# Side-chain changes in a minibinder for the worm von Hippel-Lindau protein

The target was the von Hippel-Lindau tumor suppressor homolog of *Caenorhabditis elegans*. Its site was a largely helical surface bordered by loops, which a 70-residue minibinder met with two helices.

Target sequence: MSDGSMDDDGRLFPDLGSSTHDNREIRVRFLNRCAYPVDVFWLNPSKQPTKYGTLAQKKYLDIKTFKDHPWVARRSFDGCKVLVNEKEVFWPEPAPRMNLIVRNHCVITMKVQSLREIAGRSFLRHNPTEVPNKIKGLPRELQFEVKHFLDRKQEYSEIVCRSIPPPGPQRPQQ

Starting binder sequence: GDDEKKDSKRLKQILINLAYMIDGMGLQKNPEGKKLKGPLQRLLDNDEDDLELIRETVAGAAELVAKALS

Predicted starting complex, target first:
């Protein structure tokens, strides 16, 4: 598989899901080396993101997963793609030897962005409540770009809300 | 202090505008524009509060734009 989405068309999550082929447990540590908080997602068998945690800078999350279970991470602020182990999609691999228990260390790092992307997303961050009023001071092409990022940020917030199970009564299963 | 944080925020707004001008004028292809991408990413995308880097980057970006407009 190539090293990520080649068309980076603004889609928040890839059309990928977990399979159930292998029950061999894989231990992973996600470490956030980005300068901002990131959200970590498991892509479930229905291809829906399930949020496993939010990591502030330098924090980590330990999880147990399986081969063919894809994971992604996103900047918490706006859903901007970040890299997990230098890839947009992380596919866990089992330890090379059967009797070796190894925690795979996966570093979450920023993705290289174009200057236009940096400026547009930063405009959104530094003008969170006044974007509609201040956007009109930009050239028209950049106004469209900032509105696009704003729409993606709003969509990301909705997906995050759906990716966390609603609080509910814990039913005893016994 | 608080005054330094206000200066940092104001200069970052100026820098965002300069970055848009650099992109719109195609100046990122210029060697001087290429040198600005790293600092711009650190200051704007990573939101670093390094006032000296902000001032230096604003000055470099402003000079690049001014040179292109002359």
């Amino acid at each position: 598989m190539s090293d990520g989405s080649m068309d980076d068309d603004g889609r928040l999550f890839p059309d990928l899901g977990s399979s159930t082929h292998d029950n061999r447990e894989i231990r992973v540590r996600f470490l956030n080396r980005c300068a901002y908080p990131v959200d970590v997602f498991w892509l479930n068998p229905s291809k829906q993101p399930t949020k496993y945690g939010t990591l502030a800078q330098k924090k980590y999350l330990d999880i147990k997963t399986f081969k063919d279970h894809p994971w992604v991470a996103r900047r918490s602020f706006d859903g901007c793609k970040v890299l997990v182990n230098e890839k947009e999609v992380f596919w866990p691999e089992p330890a090379p030897r059967m009797n070796l228990i190894v925690r795979n260390h996966c570093v979450i790092t920023m993705k290289v962005q174009s200057l236009r992307e940096i400026a547009g997303r930063s405009f959104l961050r530094h003008n969170p409540t006044e974007v509609p009023n201040k956007i009109k001071g930009l050239p028209r092409e950049l106004q469209f770009e900032v509105k696009h990022f704003l729409d993606r940020k709003q969509e990301y917030s909705e997906i995050v809300c759906r990716s966390i199970p609603p609080p509910g009564p814990q039913r005893p299963q016994q | 202090g608080d005054d330094e944080k206000k200066d940092s925020k104001r200069l970052k707004q100026i820098l965002i505008n300069l970055a848009y001008m650099i992109d719109g004028m195609g100046l990122q292809k210029n060697p001087e524009g290429k040198k600005l991408k790293g600092p711009l990413q650190r200051l704007l995308d990573n939101d670093e509060d390094d006032l000296e880097l902000i001032r230096e980057t604003v000055a470099g970006a402003a000079e690049l734009v001014a040179k292109a407009l002359s």

The center of the site ran from the target's Val112 to Asn127 and mixed nonpolar residues, such as Leu115, Ile118 and Phe123, with polar and charged ones. All structures and binding outcomes described here were computed, not measured. Each design was made from, and ranked against, the best sequence so far, called the reference.

## 1. Glycine in place of Asp47

When glycine was introduced in place of Asp47, the prediction was looser binding. In a binder loop, the aspartate had rested against the target's Arg125 and hydrogen-bonded to His126. With glycine, the binder could not be placed reliably, perhaps because those contacts were gone or the loop was more flexible. The starting sequence remained the reference.

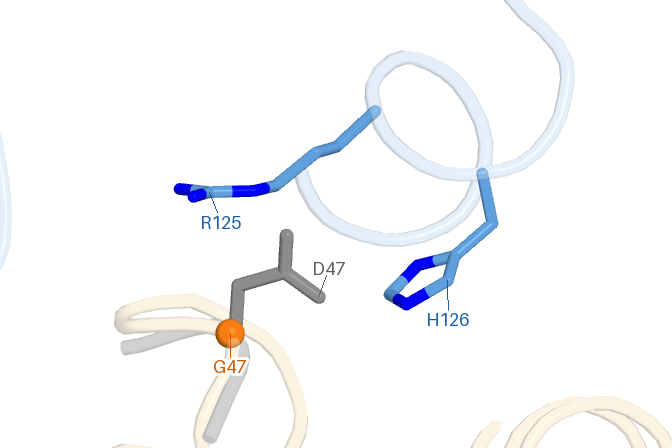
Glycine (new, orange) in place of Asp47 (old, gray), with the target's Arg125 and His126 in blue. The close-ups each come from a single predicted structure, whose polar contacts are dashed; the discussion ignores those that don't recur across predictions.

## 2. Methionine in place of Asp45

Compared with the reference, methionine in place of Asp45 gave far better predicted binding. The aspartate had formed a salt bridge with the target's Arg75. Methionine instead lay against Ile118 and Arg121, keeping the hydrogen bond from its backbone to Arg125, while the binder's Asp47 gained a salt bridge with Arg125. In this sequence, either the nonpolar packing or the neighboring charge pair may have helped. This design became the reference.

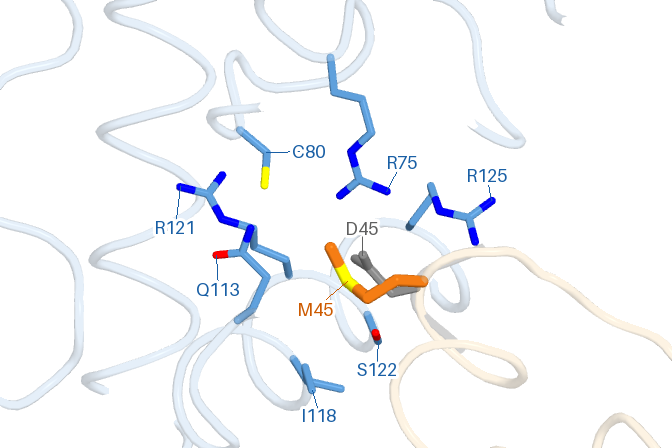
Methionine in place of Asp45, with the target's Arg75, Ile118, Arg121 and Arg125.

## 3. Leucine in place of Asp23

The binder was given leucine in place of Asp23, and its modelled grip stayed about as it was. Both side chains lay against the target's Leu115 and Arg116, which suggested that this contact did not need a negative charge. Other contacts came and went, and Asp23 was kept.

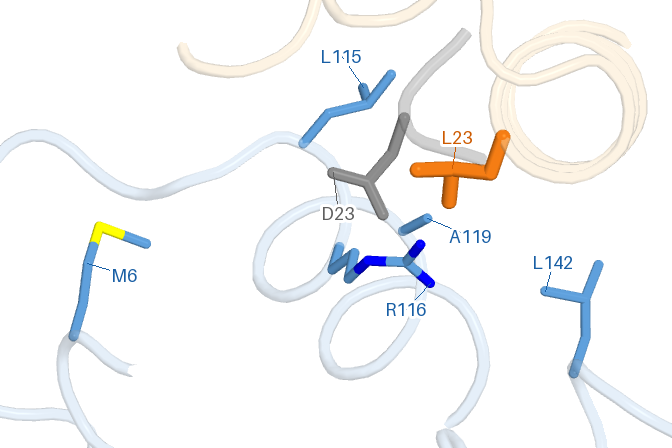
Leucine in place of Asp23, with the target's Leu115, Arg116 and Ala119.

## 4. Threonine in place of Gln41

Threonine in place of Gln41 was expected to make binding neither stronger nor weaker. Glutamine had touched the target's Met110 and Ile118 and hydrogen-bonded to the Gln113 backbone, whereas the shorter threonine reached only Met110. New contacts from the binder's Lys37 to Ile118 and its Met45 to Met110 may have compensated. Gln41 stayed.

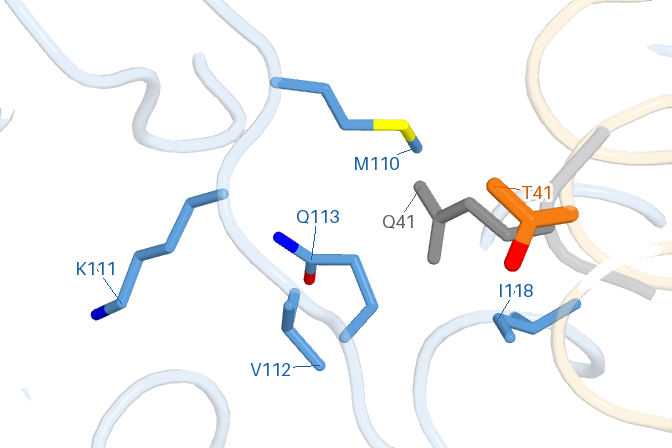
Threonine in place of Gln41, with the target's Met110, Gln113 and Ile118.

## 5. Changes at Lys37, Gln41 and Met45

With tyrosine in place of Lys37, alanine in place of Gln41 and aspartate in place of Met45, looser binding was predicted. Tyrosine kept lysine's hydrogen bond to the target's Gln113 backbone and reached Ile118. Alanine gave up glutamine's contacts except for a faint touch on Ile118. Aspartate traded methionine's packing for a salt bridge with Arg75 and a hydrogen bond to Gln113. No single change could be blamed, and none was carried forward.

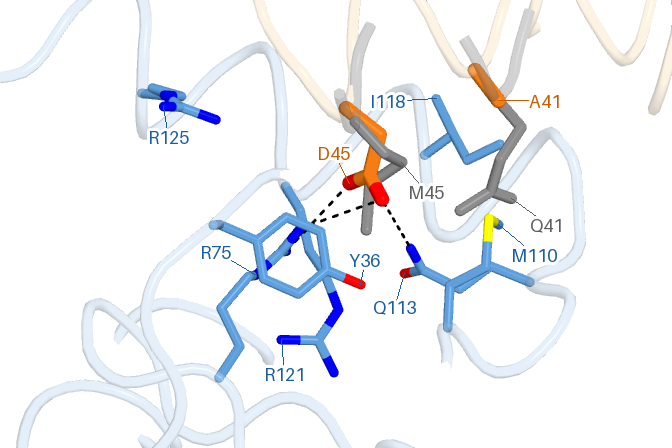
Aspartate in place of Met45 and alanine in place of Gln41, with the target's Arg75, Met110, Gln113 and Ile118.

## 6. Methionine in place of Ile22

Against the reference, methionine in place of Ile22 was about equivalent in computed binding. Each side chain met the target's Leu115, so a branched or a flexible nonpolar residue seemed to serve equally well. The reference was unchanged.

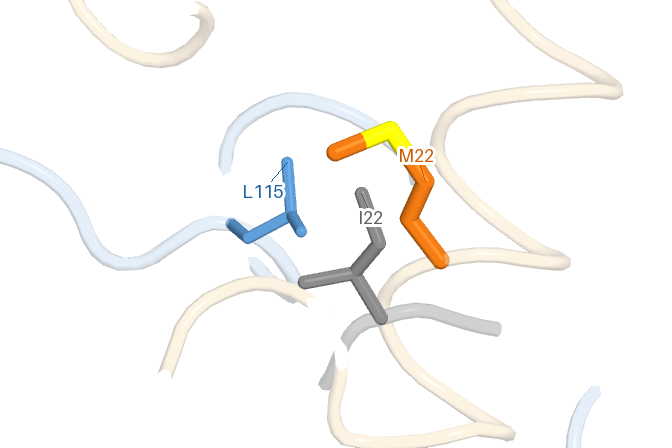
Methionine in place of Ile22, with the target's Leu115.

## 7. Threonine in place of Gln13

Putting threonine in place of Gln13 loosened the binder's predicted grip. Glutamine had hydrogen-bonded to the target's Asn127, but threonine made no lasting contact. Although also polar, it was probably too short to span the gap. The binder's Asp47 lost its hydrogen bond to the target's His126 as well, and Gln13 was retained.

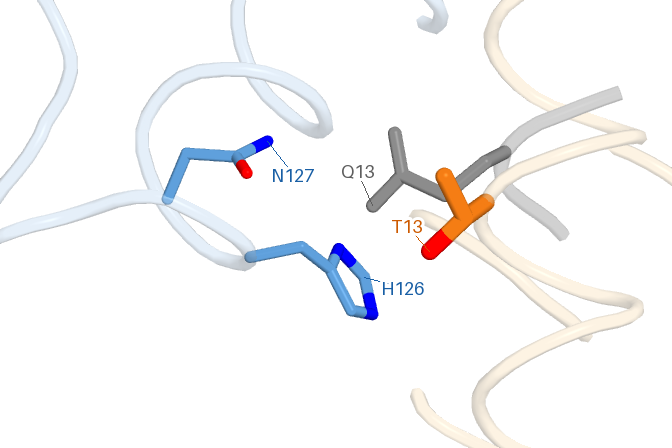
Threonine in place of Gln13, with the target's His126 and Asn127.

## 8. Threonine in place of Lys37

There was reason to expect weaker binding with threonine in place of Lys37. Lysine had stretched along the target's Val112, Ser114 and Leu115 and hydrogen-bonded to the Gln113 backbone. Threonine only grazed this region, which suggested that the position needed a longer reach. The change was dropped.

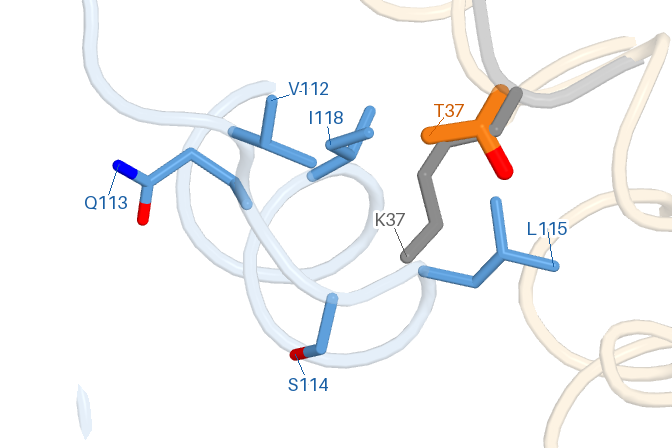
Threonine in place of Lys37, with the target's Val112, Gln113, Ser114 and Leu115.

## 9. Serine in place of Asp23

When serine went in place of Asp23, predicted binding held steady. Serine kept the contacts with the target's Leu115 and Arg116. Acidic, nonpolar and small polar side chains had now fared alike, so the position appeared tolerant. Asp23 remained in the reference.

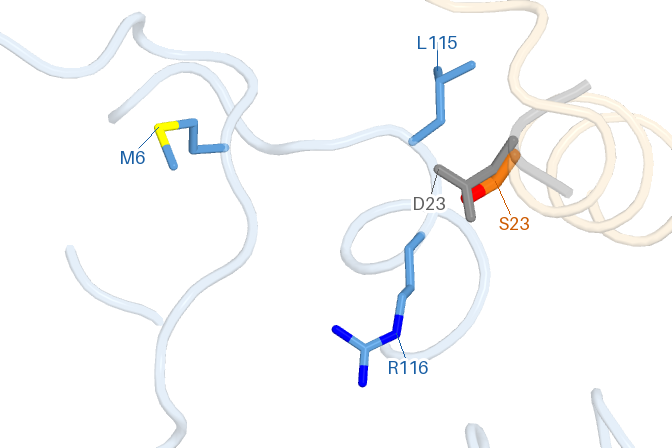
Serine in place of Asp23, with the target's Met6, Leu115 and Arg116.

## 10. Changes at Tyr20, Lys37 and Leu44

Relative to the reference, arginine in place of Tyr20, aspartate in place of Lys37 and threonine in place of Leu44 gave far worse predicted binding. Tyrosine had leaned on the target's Glu141 and Leu142, lysine on the stretch from Val112 to Leu115, and leucine on Ile118. No dependable arrangement of the new complex emerged. Disturbed packing on both binder helices was a plausible cause, but the changes could not be judged separately. All were set aside.

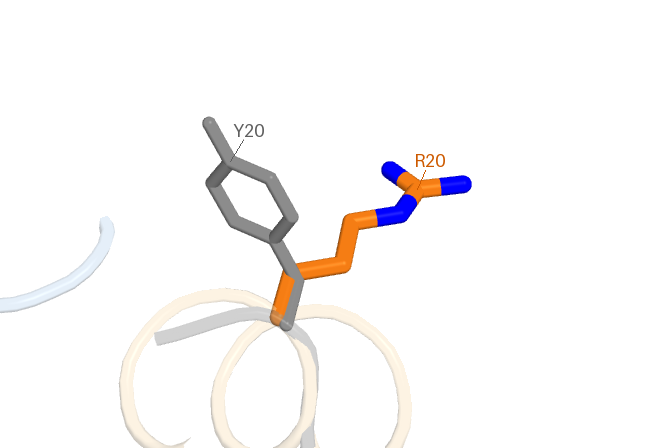
Arginine in place of Tyr20, with the old binder superimposed on the new pose.

## 11. Tyrosine in place of Asn46

The binder received tyrosine in place of Asn46, and its modelled grip was greatly loosened. Asparagine had sat against the target's Ala35, whereas the new binder's position was uncertain. A bulky ring may not have fitted beside that target loop. Asn46 stayed.

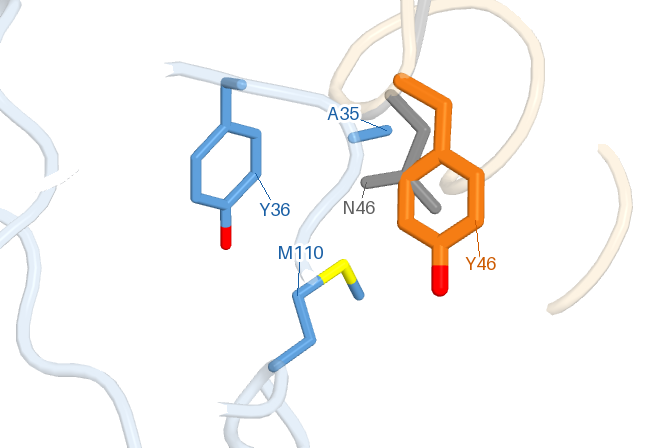
Tyrosine in place of Asn46, with the target's Ala35, Tyr36 and Met110.

## 12. Tyrosine in place of Ile16

Tyrosine in place of Ile16 was expected to make binding far weaker. Isoleucine had nestled among the target's Ala119, Ser122, Phe123 and His126, and with tyrosine the binder had no trustworthy placement. This space probably suited a compact nonpolar side chain better than a large ring with a hydroxyl group. Ile16 was kept.

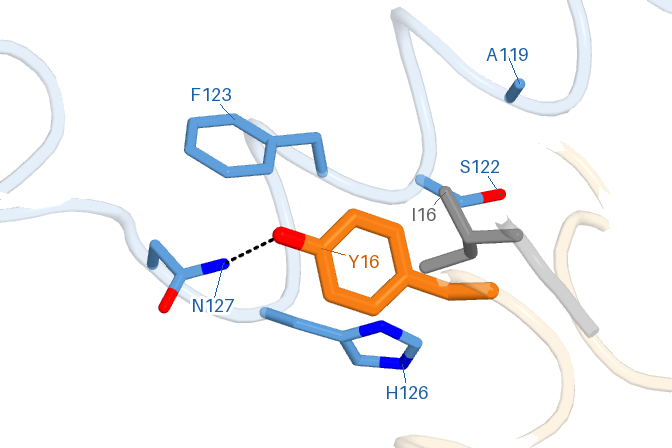
Tyrosine in place of Ile16, with the target's Ala119, Ser122, Phe123 and His126.

## 13. Serine in place of Lys12

Introducing serine in place of Lys12 led to looser predicted binding. Both residues merely brushed the target's His126, so their own contacts did not explain the result. The effect may have been indirect: the binder's Gln13, Ile16 and Asp47 lost contacts with the target's Asn127, Phe123 and His126, respectively. Lys12 remained.

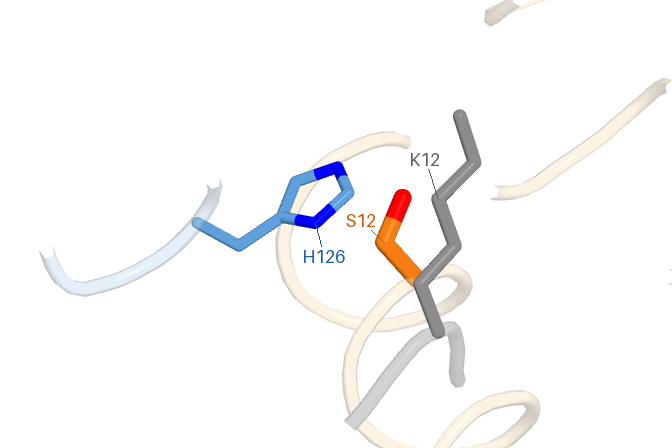
Serine in place of Lys12, with the target's His126.

## 14. Changes at Asp7, Lys37 and Asn46

Set against the reference, glutamate in place of Asp7, tyrosine in place of Lys37 and glutamate in place of Asn46 gave better computed binding. Position 7 had no persistent target contact before or after, and position 46 still touched the target's Ala35.

Tyrosine preserved lysine's contacts with the target's Val112, Leu115 and Gln113 backbone, and exchanged Ser114 for Ile118. A ring that can also donate a hydrogen bond plausibly suited this mostly nonpolar patch, but no design tested it alone. All three changes entered the new reference.

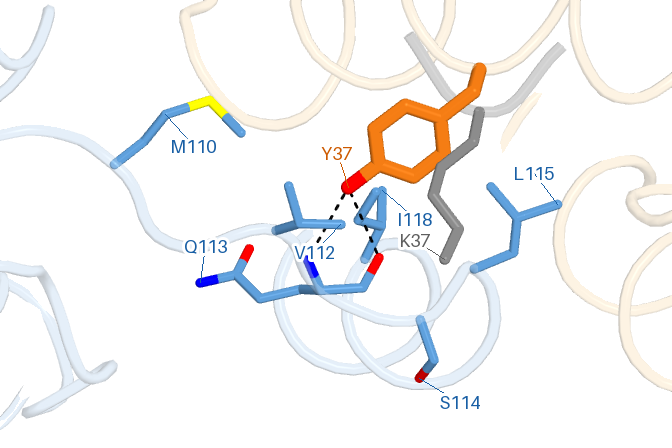
Tyrosine in place of Lys37, with the target's Val112, Gln113, Leu115 and Ile118.

## 15. Aspartate in place of Met45

With aspartate in place of Met45, the binder's predicted grip stayed much as it was. Methionine had rested on the target's Arg75, Ile118 and Arg121. Aspartate formed a salt bridge with Arg75, hydrogen-bonded to Gln113 and still touched Ile118, although the binder's Asp47 lost its salt bridge with the target's Arg125. Methionine's large advantage in design 2 therefore seemed to depend on the surrounding sequence. Met45 was retained.

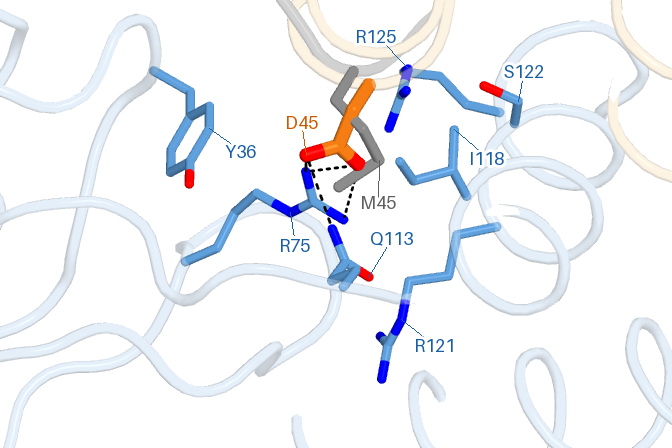
Aspartate in place of Met45, with the target's Arg75, Gln113, Ile118 and Arg125.

## 16. Isoleucine in place of Leu40

There was reason to expect slightly stronger binding from isoleucine in place of Leu40. Both isomers touched the target's Leu115. Nearby, the backbone of the binder's Leu44 gained a hydrogen bond to the target's His126, while Asp47 lost its own and Met45 left the target's Arg121. These offsetting shifts did not clearly explain the small gain. This design became the reference.

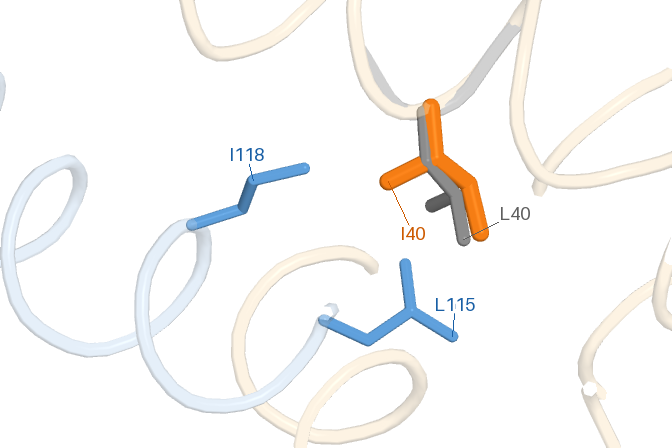
Isoleucine in place of Leu40, with the target's Leu115 and Ile118.

## 17. Changes at Ile16, Ile22 and Leu44

When the binder carried threonine in place of Ile16, valine in place of Ile22 and isoleucine in place of Leu44, far looser binding was predicted. Ile16 had met the target's Ala119, Ser122 and Phe123, while Ile22 had met Leu115 and Leu44 had met Ile118. The new complex could not be modelled with confidence. Added polarity, lost bulk or altered branching could each have contributed, and none of the changes was kept.

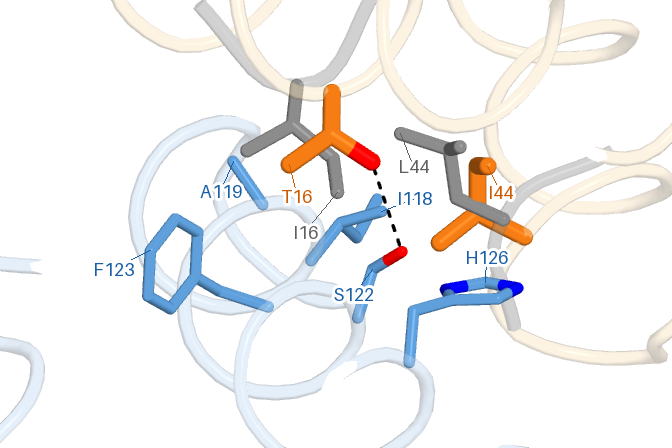
Threonine in place of Ile16 and isoleucine in place of Leu44, with the target's Ile118, Ala119, Ser122 and Phe123.

## What the predictions favored

The best of the series was design 16, which carried Glu7, Tyr37, Ile40, Met45 and Glu46. Its predicted binding was far better than that of the start, and its interface was modelled with confidence.

Final binder sequence: GDDEKKESKRLKQILINLAYMIDGMGLQKNPEGKKLYGPIQRLLMEDEDDLELIRETVAGAAELVAKALS

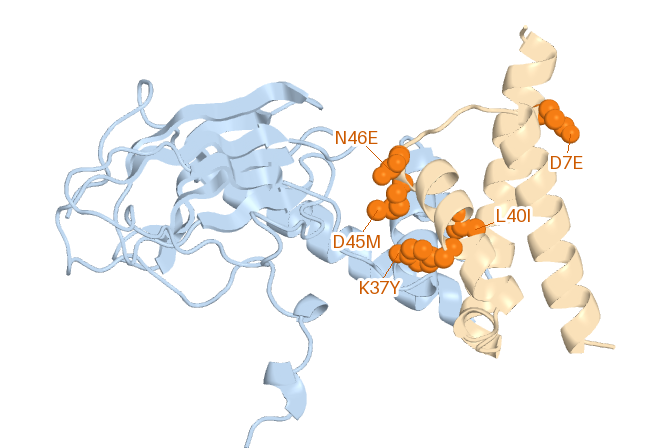
The whole final complex, with the target in pale blue, the binder in pale orange and side chains that differ from the start as orange spheres.

On the binder's first helix, the predictions favored a compact nonpolar residue at position 16 and a polar one at 13 long enough to reach the target's Asn127. Lysine was preferred to serine at 12. The binder's Tyr20 covered the target's Glu141 and Leu142, but was never changed alone. Position 22 accepted either isoleucine or methionine, and 23 tolerated varied chemistry.

On the second helix, they favored covering the target's Leu115 and Ile118, with a long hydrogen-bond donor at position 37, isoleucine by a small margin at 40, and leucine at 44, which was also never changed alone. Position 41 accepted glutamine or threonine. Methionine at 45 was far ahead of aspartate in one setting and level with it in another. In the following loop, aspartate at 47 complemented the target's Arg125.

The changes to avoid, according to the predictions, were a bulky tyrosine at 16 or 46, short side chains at 12, 13 or 37, and glycine at 47.